# Side-chain replacements in a minibinder against YceI

The target is the polyisoprenoid-binding protein YceI from *Rehaibacterium terrae*.

Target sequence: MFRSLFLAAFTLGLAAPSPAAERWAFDKAHTQVLFTVDHLGFTELTGQFRVIDGELMLDREDLTRSSVRATIRADSVDMNHDRLNAHLRNPDFFDVENHPELGFVSTAVERVGEDALKLHGELTMLGRTLPVVLDVKINQIGSHPLRGTPYAGFTATGRLDRTAWGMGYLAGPIGADIGIRINLEAAPVQE

Starting binder sequence: QKNWTLPSIVAIMLRQRRERKERRRRRRENGDPPPPPDPLAAEEEAAPDNTLTPSEQESLRLLQ

Backbone model:
């Protein structure tokens, strides 16, 4: 008299969900934060910040679930002119002794085209935090041709009024309306 | 925007200095906490009303 009791366990084969967003580090050698400012109506001068850090949380399946934060050392401002750079560090402009960093924290990402996003965030400058919106072009999300590993590139553009953050010195002759261009290259963080 | 002149730029500098000095005076009269350090404030307080400070002179040179 043999009684085999095989209890058939119903295992629901739940595949572990892939992480929705992954941590991606900035490639600092290939990442740029640029700005433009009108000079007396003659040209838009281009400046940069040389020291940038941050983190991209990239959801490659749904880019709108992605987020980004960045910090910028204010004393790294560079107009390619030593005396002008020193002048911009003064209290009339970036006031770097009292406000050593600029900060950006994203709040929303919208898809507006196949290769186009709208990035909402909050910019902190001179101790004031105000909303900004950047237009983002997705240049490429794929494999790095030399490294063979995941890699991505984006260009973000926008404009802001520097006087809104309290940087009103010589507004007019030095444009209040600031152009923003950010080139970001990033790769996944290996943990 | 395109017709900036030396007198108009100097007028902006002097007006903005008067506005900064007035804000500092109001803070003191109101008993507000002292503002963050501003190394240019002493230059501005000491300057004659129609004379540019060293920092304002540098601003003007860099605009040129």
């Amino acid at each position: 008299m043999f009684r085999s009791l095989f209890l058939a366990a119903f295992t629901l084969g739940l595949a572990a969900p892939s992480p929705a967003a992954e941590r991606w580090a900035f490639d600092k050698a290939h990442t740029q934060v640029l700005f433009t400012v009108d000079h007396l109506g003659f040209t838009e001068l281009t400046g940069q910040f040389r020291v940038i850090d941050g983190e991209l949380m990239l959801d490659r399946e749904d880019l709108t679930r992605s987020s980004v934060r960045a910090t910028i050392r204010a004393d790294s401002v560079d107009m390619n002119h030593d005396r002008l750079n020193a002048h911009l560090r003064n209290p009339d402009f970036f006031d770097v002794e009292n406000h050593p960093e600029l900060g950006f924290v994203s709040t929303a990402v919208e898809r507006v085209g196949e290769d186009a996003l709208k990035l909402h965030g909050e910019l902190t400058m001179l101790g004031r935090t105000l909303p900004v919106v950047l237009d983002v072009k997705i240049n490429q999300i794929g494999s790095h041709p030399l490294r063979g590993t995941p890699y991505a590139g984006f260009t973000a553009t926008g404009r802001l009024d520097r006087t809104a953050w309290g940087m009103g010195y010589l507004a007019g002759p030095i444009g209040a309306d600031i152009g923003i261009r950010i080139n970001l290259e990033a790769a996944p963080v290996q943990e | 925007q395109k017709n900036w002149t030396l007198p108009s730029i100097v007028a902006i500098m002097l007006r903005q200095r008067r506005e900064r000095k007035e804000r500092r005076r109001r803070r003191r009269e109101n008993g507000d906490p002292p503002p963050p350090p501003d190394p240019l404030a002493a230059e501005e307080e000491a300057a004659p009303d129609n004379t540019l400070t060293p920092s304002e002179q540098e601003s003007l040179r860099l605009l040129q």

All structures and binding outcomes described here are computed, not measured.

## Trial 1. Leu62Glu

Leu62Glu lowers predicted affinity, and the starting design remains the current lead. Leu62, in the binder's third helix, rests against the target's Arg83, Leu84 and His87. Glutamate hydrogen-bonds to His87 but loses the packing on Arg83 and Leu84, suggesting that a polar bond is a poor substitute for nonpolar coverage here.

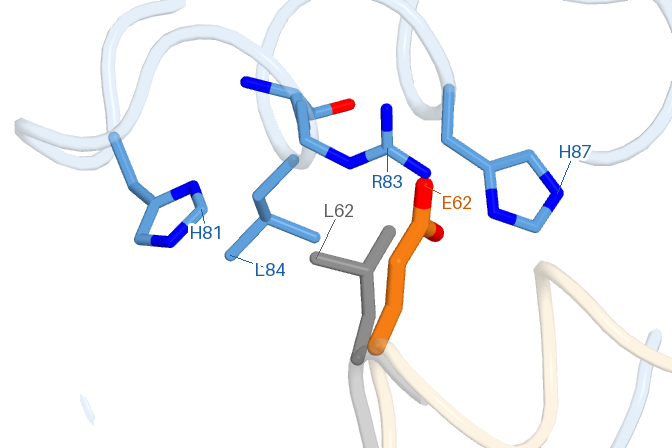
Leu62Glu beside target His81, Arg83, Leu84 and His87, with the old side chain gray, the new one orange and target residues blue. In every panel, a dashed line is a polar contact in that particular model; the text follows the consensus of the predictions, so the two can differ.

## Trial 2. Met13Leu/Leu63Met

Applied to the current lead, Met13Leu/Leu63Met is predicted to favor binding, and both replacements are carried forward. In the first helix, Leu13 keeps methionine's contact with target Leu170 and adds Tyr169. In the third, Met63 still touches target Leu40 but loses Ile174 and a backbone hydrogen bond to His39. The added packing at position 13 could explain the gain, although neither replacement is tested alone.

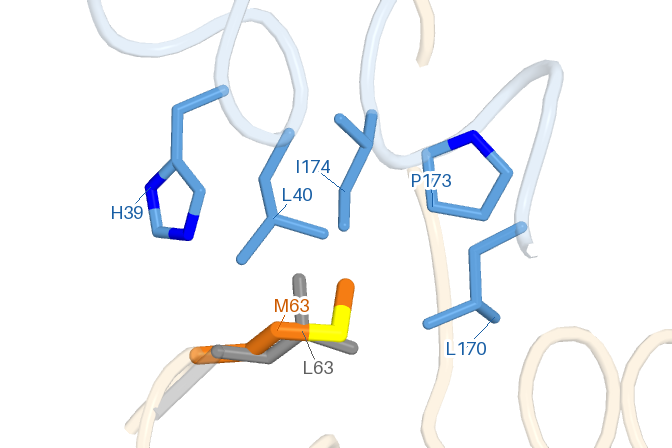
Leu63Met with target His39, Leu40, Leu170, Pro173 and Ile174.

## Trial 3. Gln16Met/Arg61Tyr

For Gln16Met/Arg61Tyr, predicted binding is sharply down, and the pair is discarded. No reliable bound arrangement emerges. In the current lead, Gln16 of the first helix hydrogen-bonds to the target backbone at Gly168 and Leu170 and lies against Tyr169, while Arg61 sits near the like-charged target Arg83. Methionine cannot reproduce those bonds, a plausible cause, though the tyrosine may also contribute.

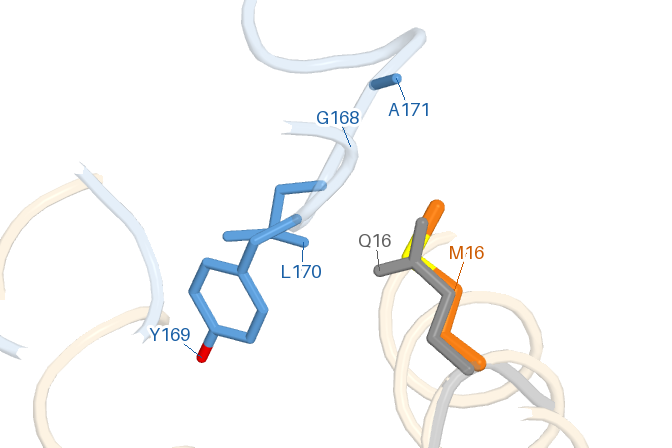
Gln16Met with target Gly168, Tyr169, Leu170 and Ala171.

## Trial 4. Asp38Glu/Leu40Glu

Asp38Glu/Leu40Glu reduces modelled affinity and is not retained. The binder's loop residue Asp38 and second-helix residue Leu40 both lean on target Pro91. Glu38 finds no stable partner, Glu40 brings negative charge near target Asp92, and the backbone hydrogen bond from binder Pro37 to target Asn98 disappears. Lost packing and repulsion may both matter.

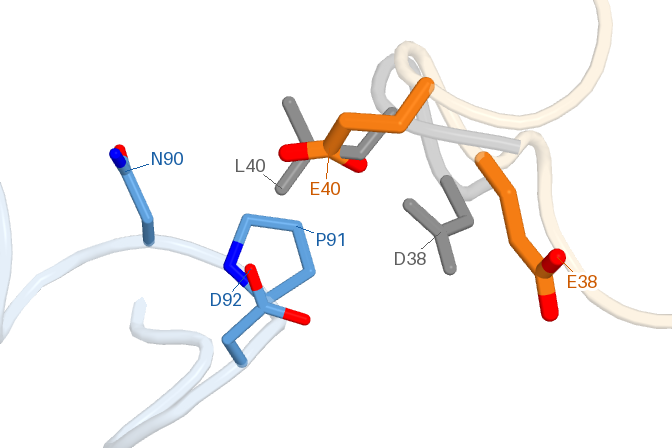
Leu40Glu and Asp38Glu with target Asn90, Pro91 and Asp92.

## Trial 5. Leu40Asp/Leu62Ile

Introduced into the current lead, Leu40Asp/Leu62Ile is expected to disfavor binding, so the lead stands. Ile62 preserves leucine's contacts with target Arg83, Leu84 and His87. Asp40, like the glutamate before it, gives up target Pro91 and approaches the acidic Asp92. This points toward position 40, without excluding a cost from isoleucine's different branching.

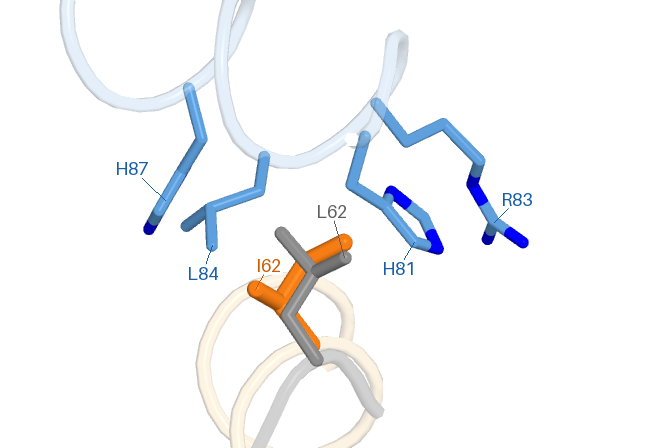
Leu62Ile with target His81, Arg83, Leu84 and His87.

## Trial 6. Asp38Ser/Leu62Gln

The prediction for Asp38Ser/Leu62Gln is much weaker binding, and neither replacement is kept. Ser38 loses target Pro91, and binder Pro37 again loses its bond to target Asn98. Gln62 behaves like Glu62, hydrogen-bonding to target His87 while releasing Arg83 and Leu84. Two separate patches are disturbed, which may account for the size of the decline.

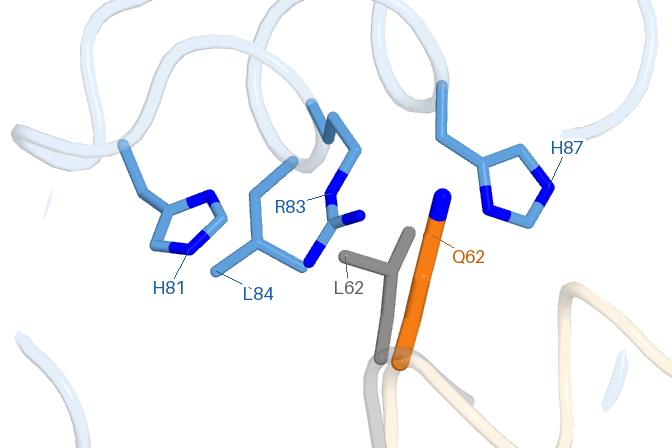
Leu62Gln with target His81, Arg83, Leu84 and His87.

## Trial 7. Ile12Ala/Leu62Asn

Ile12Ala/Leu62Asn greatly lowers predicted affinity and is set aside. The complex cannot be modelled with confidence, so the new contacts are unknown. In the current lead, Ile12 of the first helix covers target Leu170 and Pro173. Shortening it while making position 62 polar probably removes hydrophobic support from both the first and third helices.

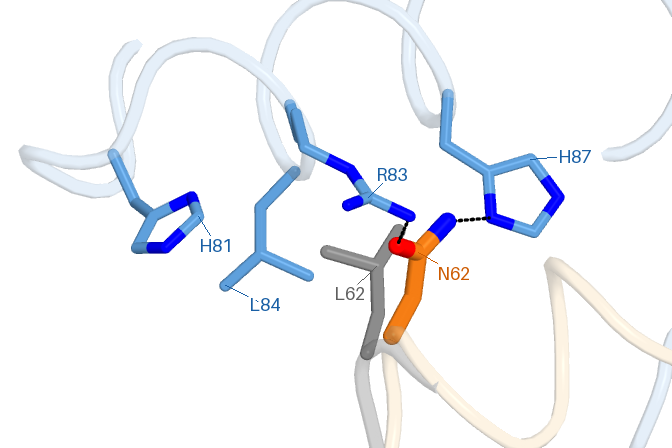
Leu62Asn with target His81, Arg83, Leu84 and His87.

## Trial 8. Ser55Asn

Applied to the current lead, Ser55Asn is predicted to strengthen binding and is adopted. Ser55, in the third helix, only grazes target His87, Asp92 and Tyr169. Asparagine hydrogen-bonds to target Asn90 and Asp92. Its longer side chain, able both to donate and to accept such bonds, appears well suited to this polar loop.

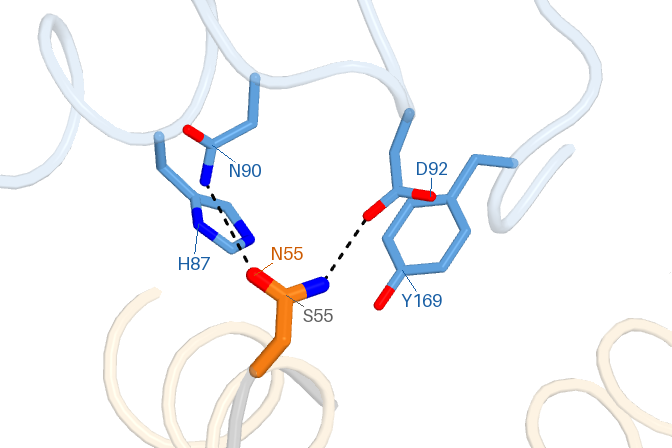
Ser55Asn with target His87, Asn90, Asp92 and Tyr169.

## Trial 9. Pro39Glu

For Pro39Glu, predicted binding is essentially flat, and proline stays. This binder loop residue rests on target Pro91, whereas glutamate makes no persistent contact. That particular packing therefore seems dispensable.

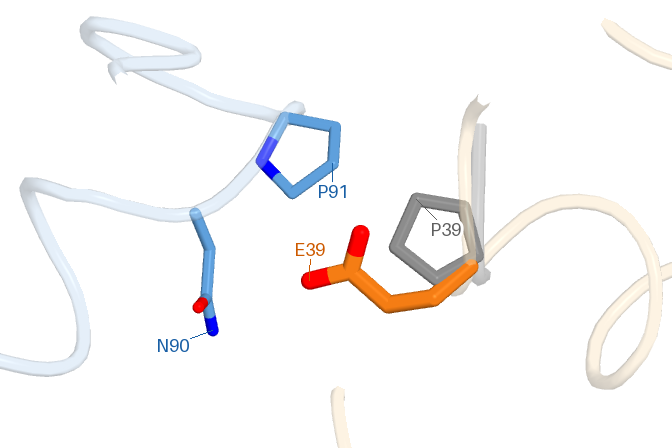
Pro39Glu with target Asn90 and Pro91.

## Trial 10. Lys2Arg

Lys2Arg leaves modelled affinity about the same and is not carried forward. Either side chain, in the binder's N-terminal loop, merely brushes target Leu40. Exchanging positive residues at the margin of the interface evidently changes little.

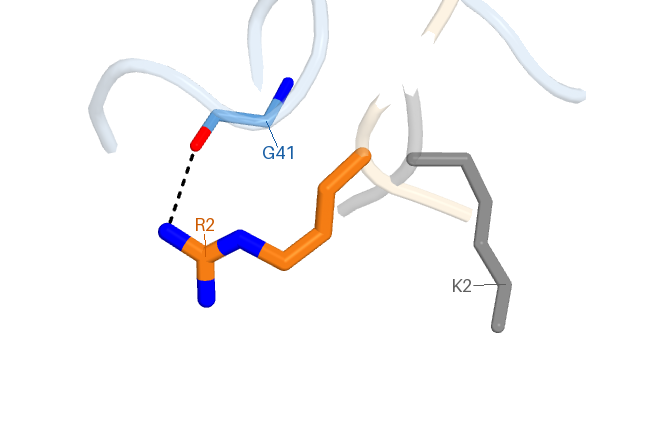
Lys2Arg with target Gly41.

## Trial 11. Glu58Tyr

Introduced into the current lead, Glu58Tyr is predicted to disfavor binding and is dropped. Glu58, in the third helix, forms a salt bridge with target Arg83 and touches His87. Tyrosine lies against Arg83 but cannot pair with its charge. Binder Asn55 also loses its bond to target Asn90, and Leu62 its contact with Arg83, suggesting that the glutamate helps seat the helix.

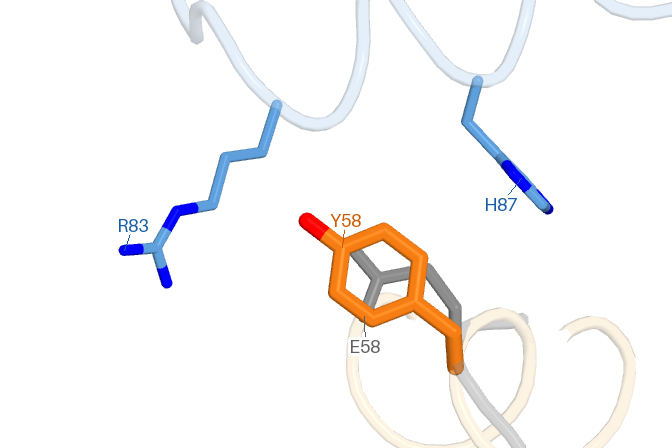
Glu58Tyr with target Arg83 and His87.

## Trial 12. Ile9Val

The prediction for Ile9Val is little change in binding, so isoleucine remains. Valine preserves this first-helix contact with target Pro173, which binder Met63 now also reaches. A slightly smaller branched hydrophobic residue seems sufficient.

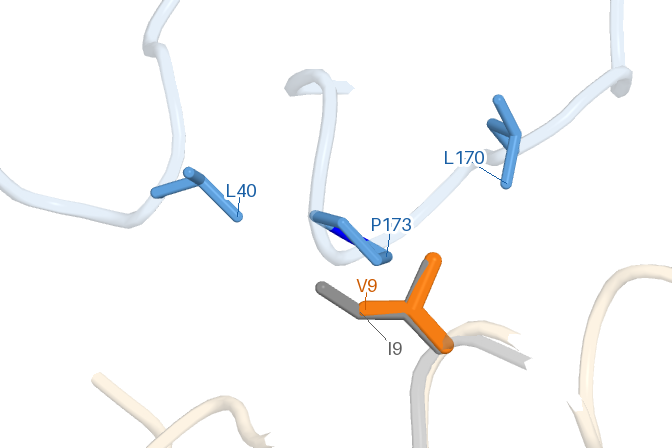
Ile9Val with target Leu40, Leu170 and Pro173.

## Trial 13. Pro36Gly

Pro36Gly has no clear effect on predicted affinity, and the current lead is unchanged. Proline in this binder loop packs against target Asn98, which glycine scarcely reaches. As at position 39, the ring appears to contribute little.

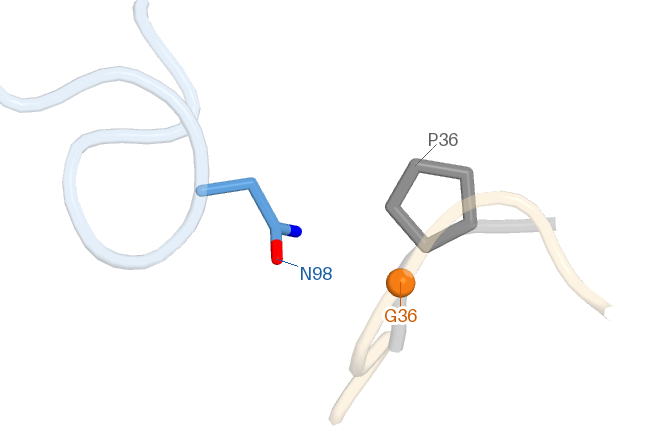
Pro36Gly with target Asn98.

## Trial 14. Arg20Gln/Leu62Phe

Applied to the current lead, Arg20Gln/Leu62Phe is expected to weaken binding and is not adopted. Gln20, in the first helix, loses arginine's faint contact with target Tyr169. Phe62 retains target Arg83, Leu84 and His87 and adds His81, while binder Met63 gains target Leu170 and Pro173. These contacts do not explain the decline, and the two replacements cannot be separated.

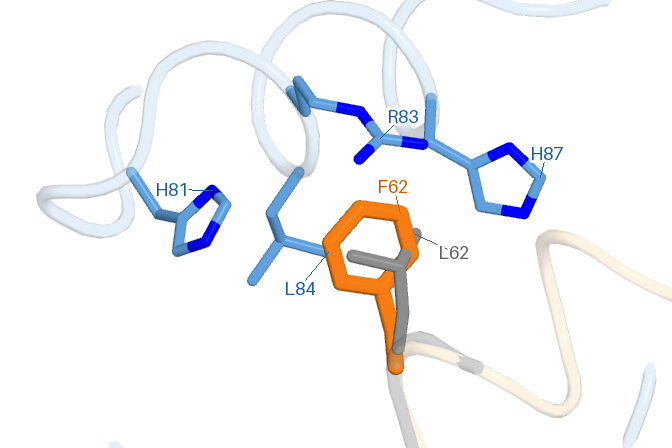
Leu62Phe with target His81, Arg83, Leu84 and His87.

## Trial 15. Arg20Lys/Pro35Glu

For Arg20Lys/Pro35Glu, predicted binding is up, and both replacements enter the lead. Arg20 only skims target Tyr169, whereas Lys20 forms a salt bridge with target Asp92. Loop position 35 has no lasting target contact as either residue. The salt bridge is the likelier explanation, although it is not isolated. Since arginine is also positive, its formation presumably depends on side-chain geometry.

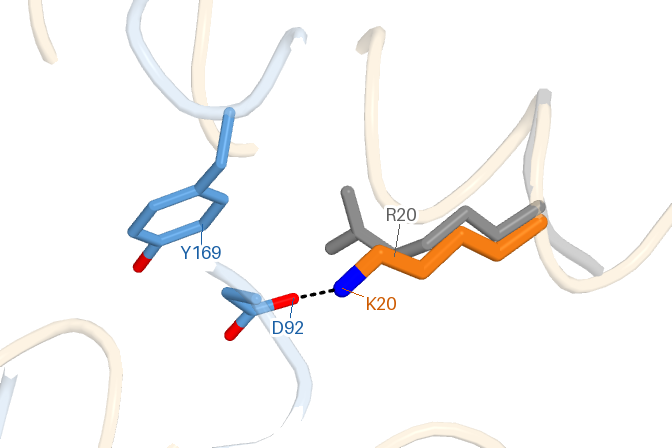
Arg20Lys with target Asp92 and Tyr169.

## The resulting design and the target's preferences

The best design combines Met13Leu/Arg20Lys/Pro35Glu/Ser55Asn/Leu63Met. It has a confidently modelled interface and is predicted to bind far better than the starting design.

Final binder sequence: QKNWTLPSIVAILLRQRREKKERRRRRRENGDPPEPPDPLAAEEEAAPDNTLTPNEQESLRLMQ

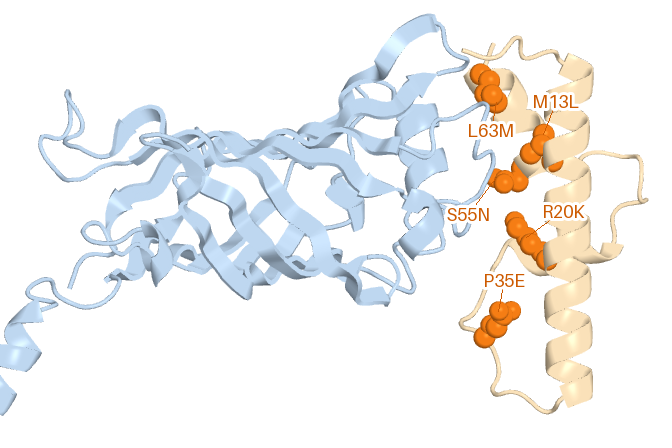
The final complex, with the target pale blue, the binder pale orange and side chains that differ from the start as orange spheres.

The predictions favor hydrophobic coverage of two target surfaces. Binder Trp4, Ile9, Ile12, Leu13 and Met63 cover the patch formed by target Leu40 and the Tyr169–Ile174 loop, with valine tolerated at position 9. Binder Leu62 covers target Arg83, Leu84 and His87. Every design replacing it fares worse, although only glutamate is tested alone.

Around this packing, the predictions favor matched polar partners: an acid at binder position 58 for target Arg83, asparagine at 55 for Asn90 and Asp92, and, on evidence from paired replacements, lysine at 20 for Asp92 and glutamine at 16 for the backbone of Gly168 and Leu170. Binder Ser59 hydrogen-bonds to target His87 and Tyr169 but, like Trp4, is never varied. Binder positions 2, 36 and 39 tolerate the changes tried.

The predictions argue against a polar residue at binder position 62 and against losing the salt bridge at 58. More tentatively, they favor keeping Asp38 and Leu40 against target Pro91, and avoiding an acid at binder position 40, close to target Asp92.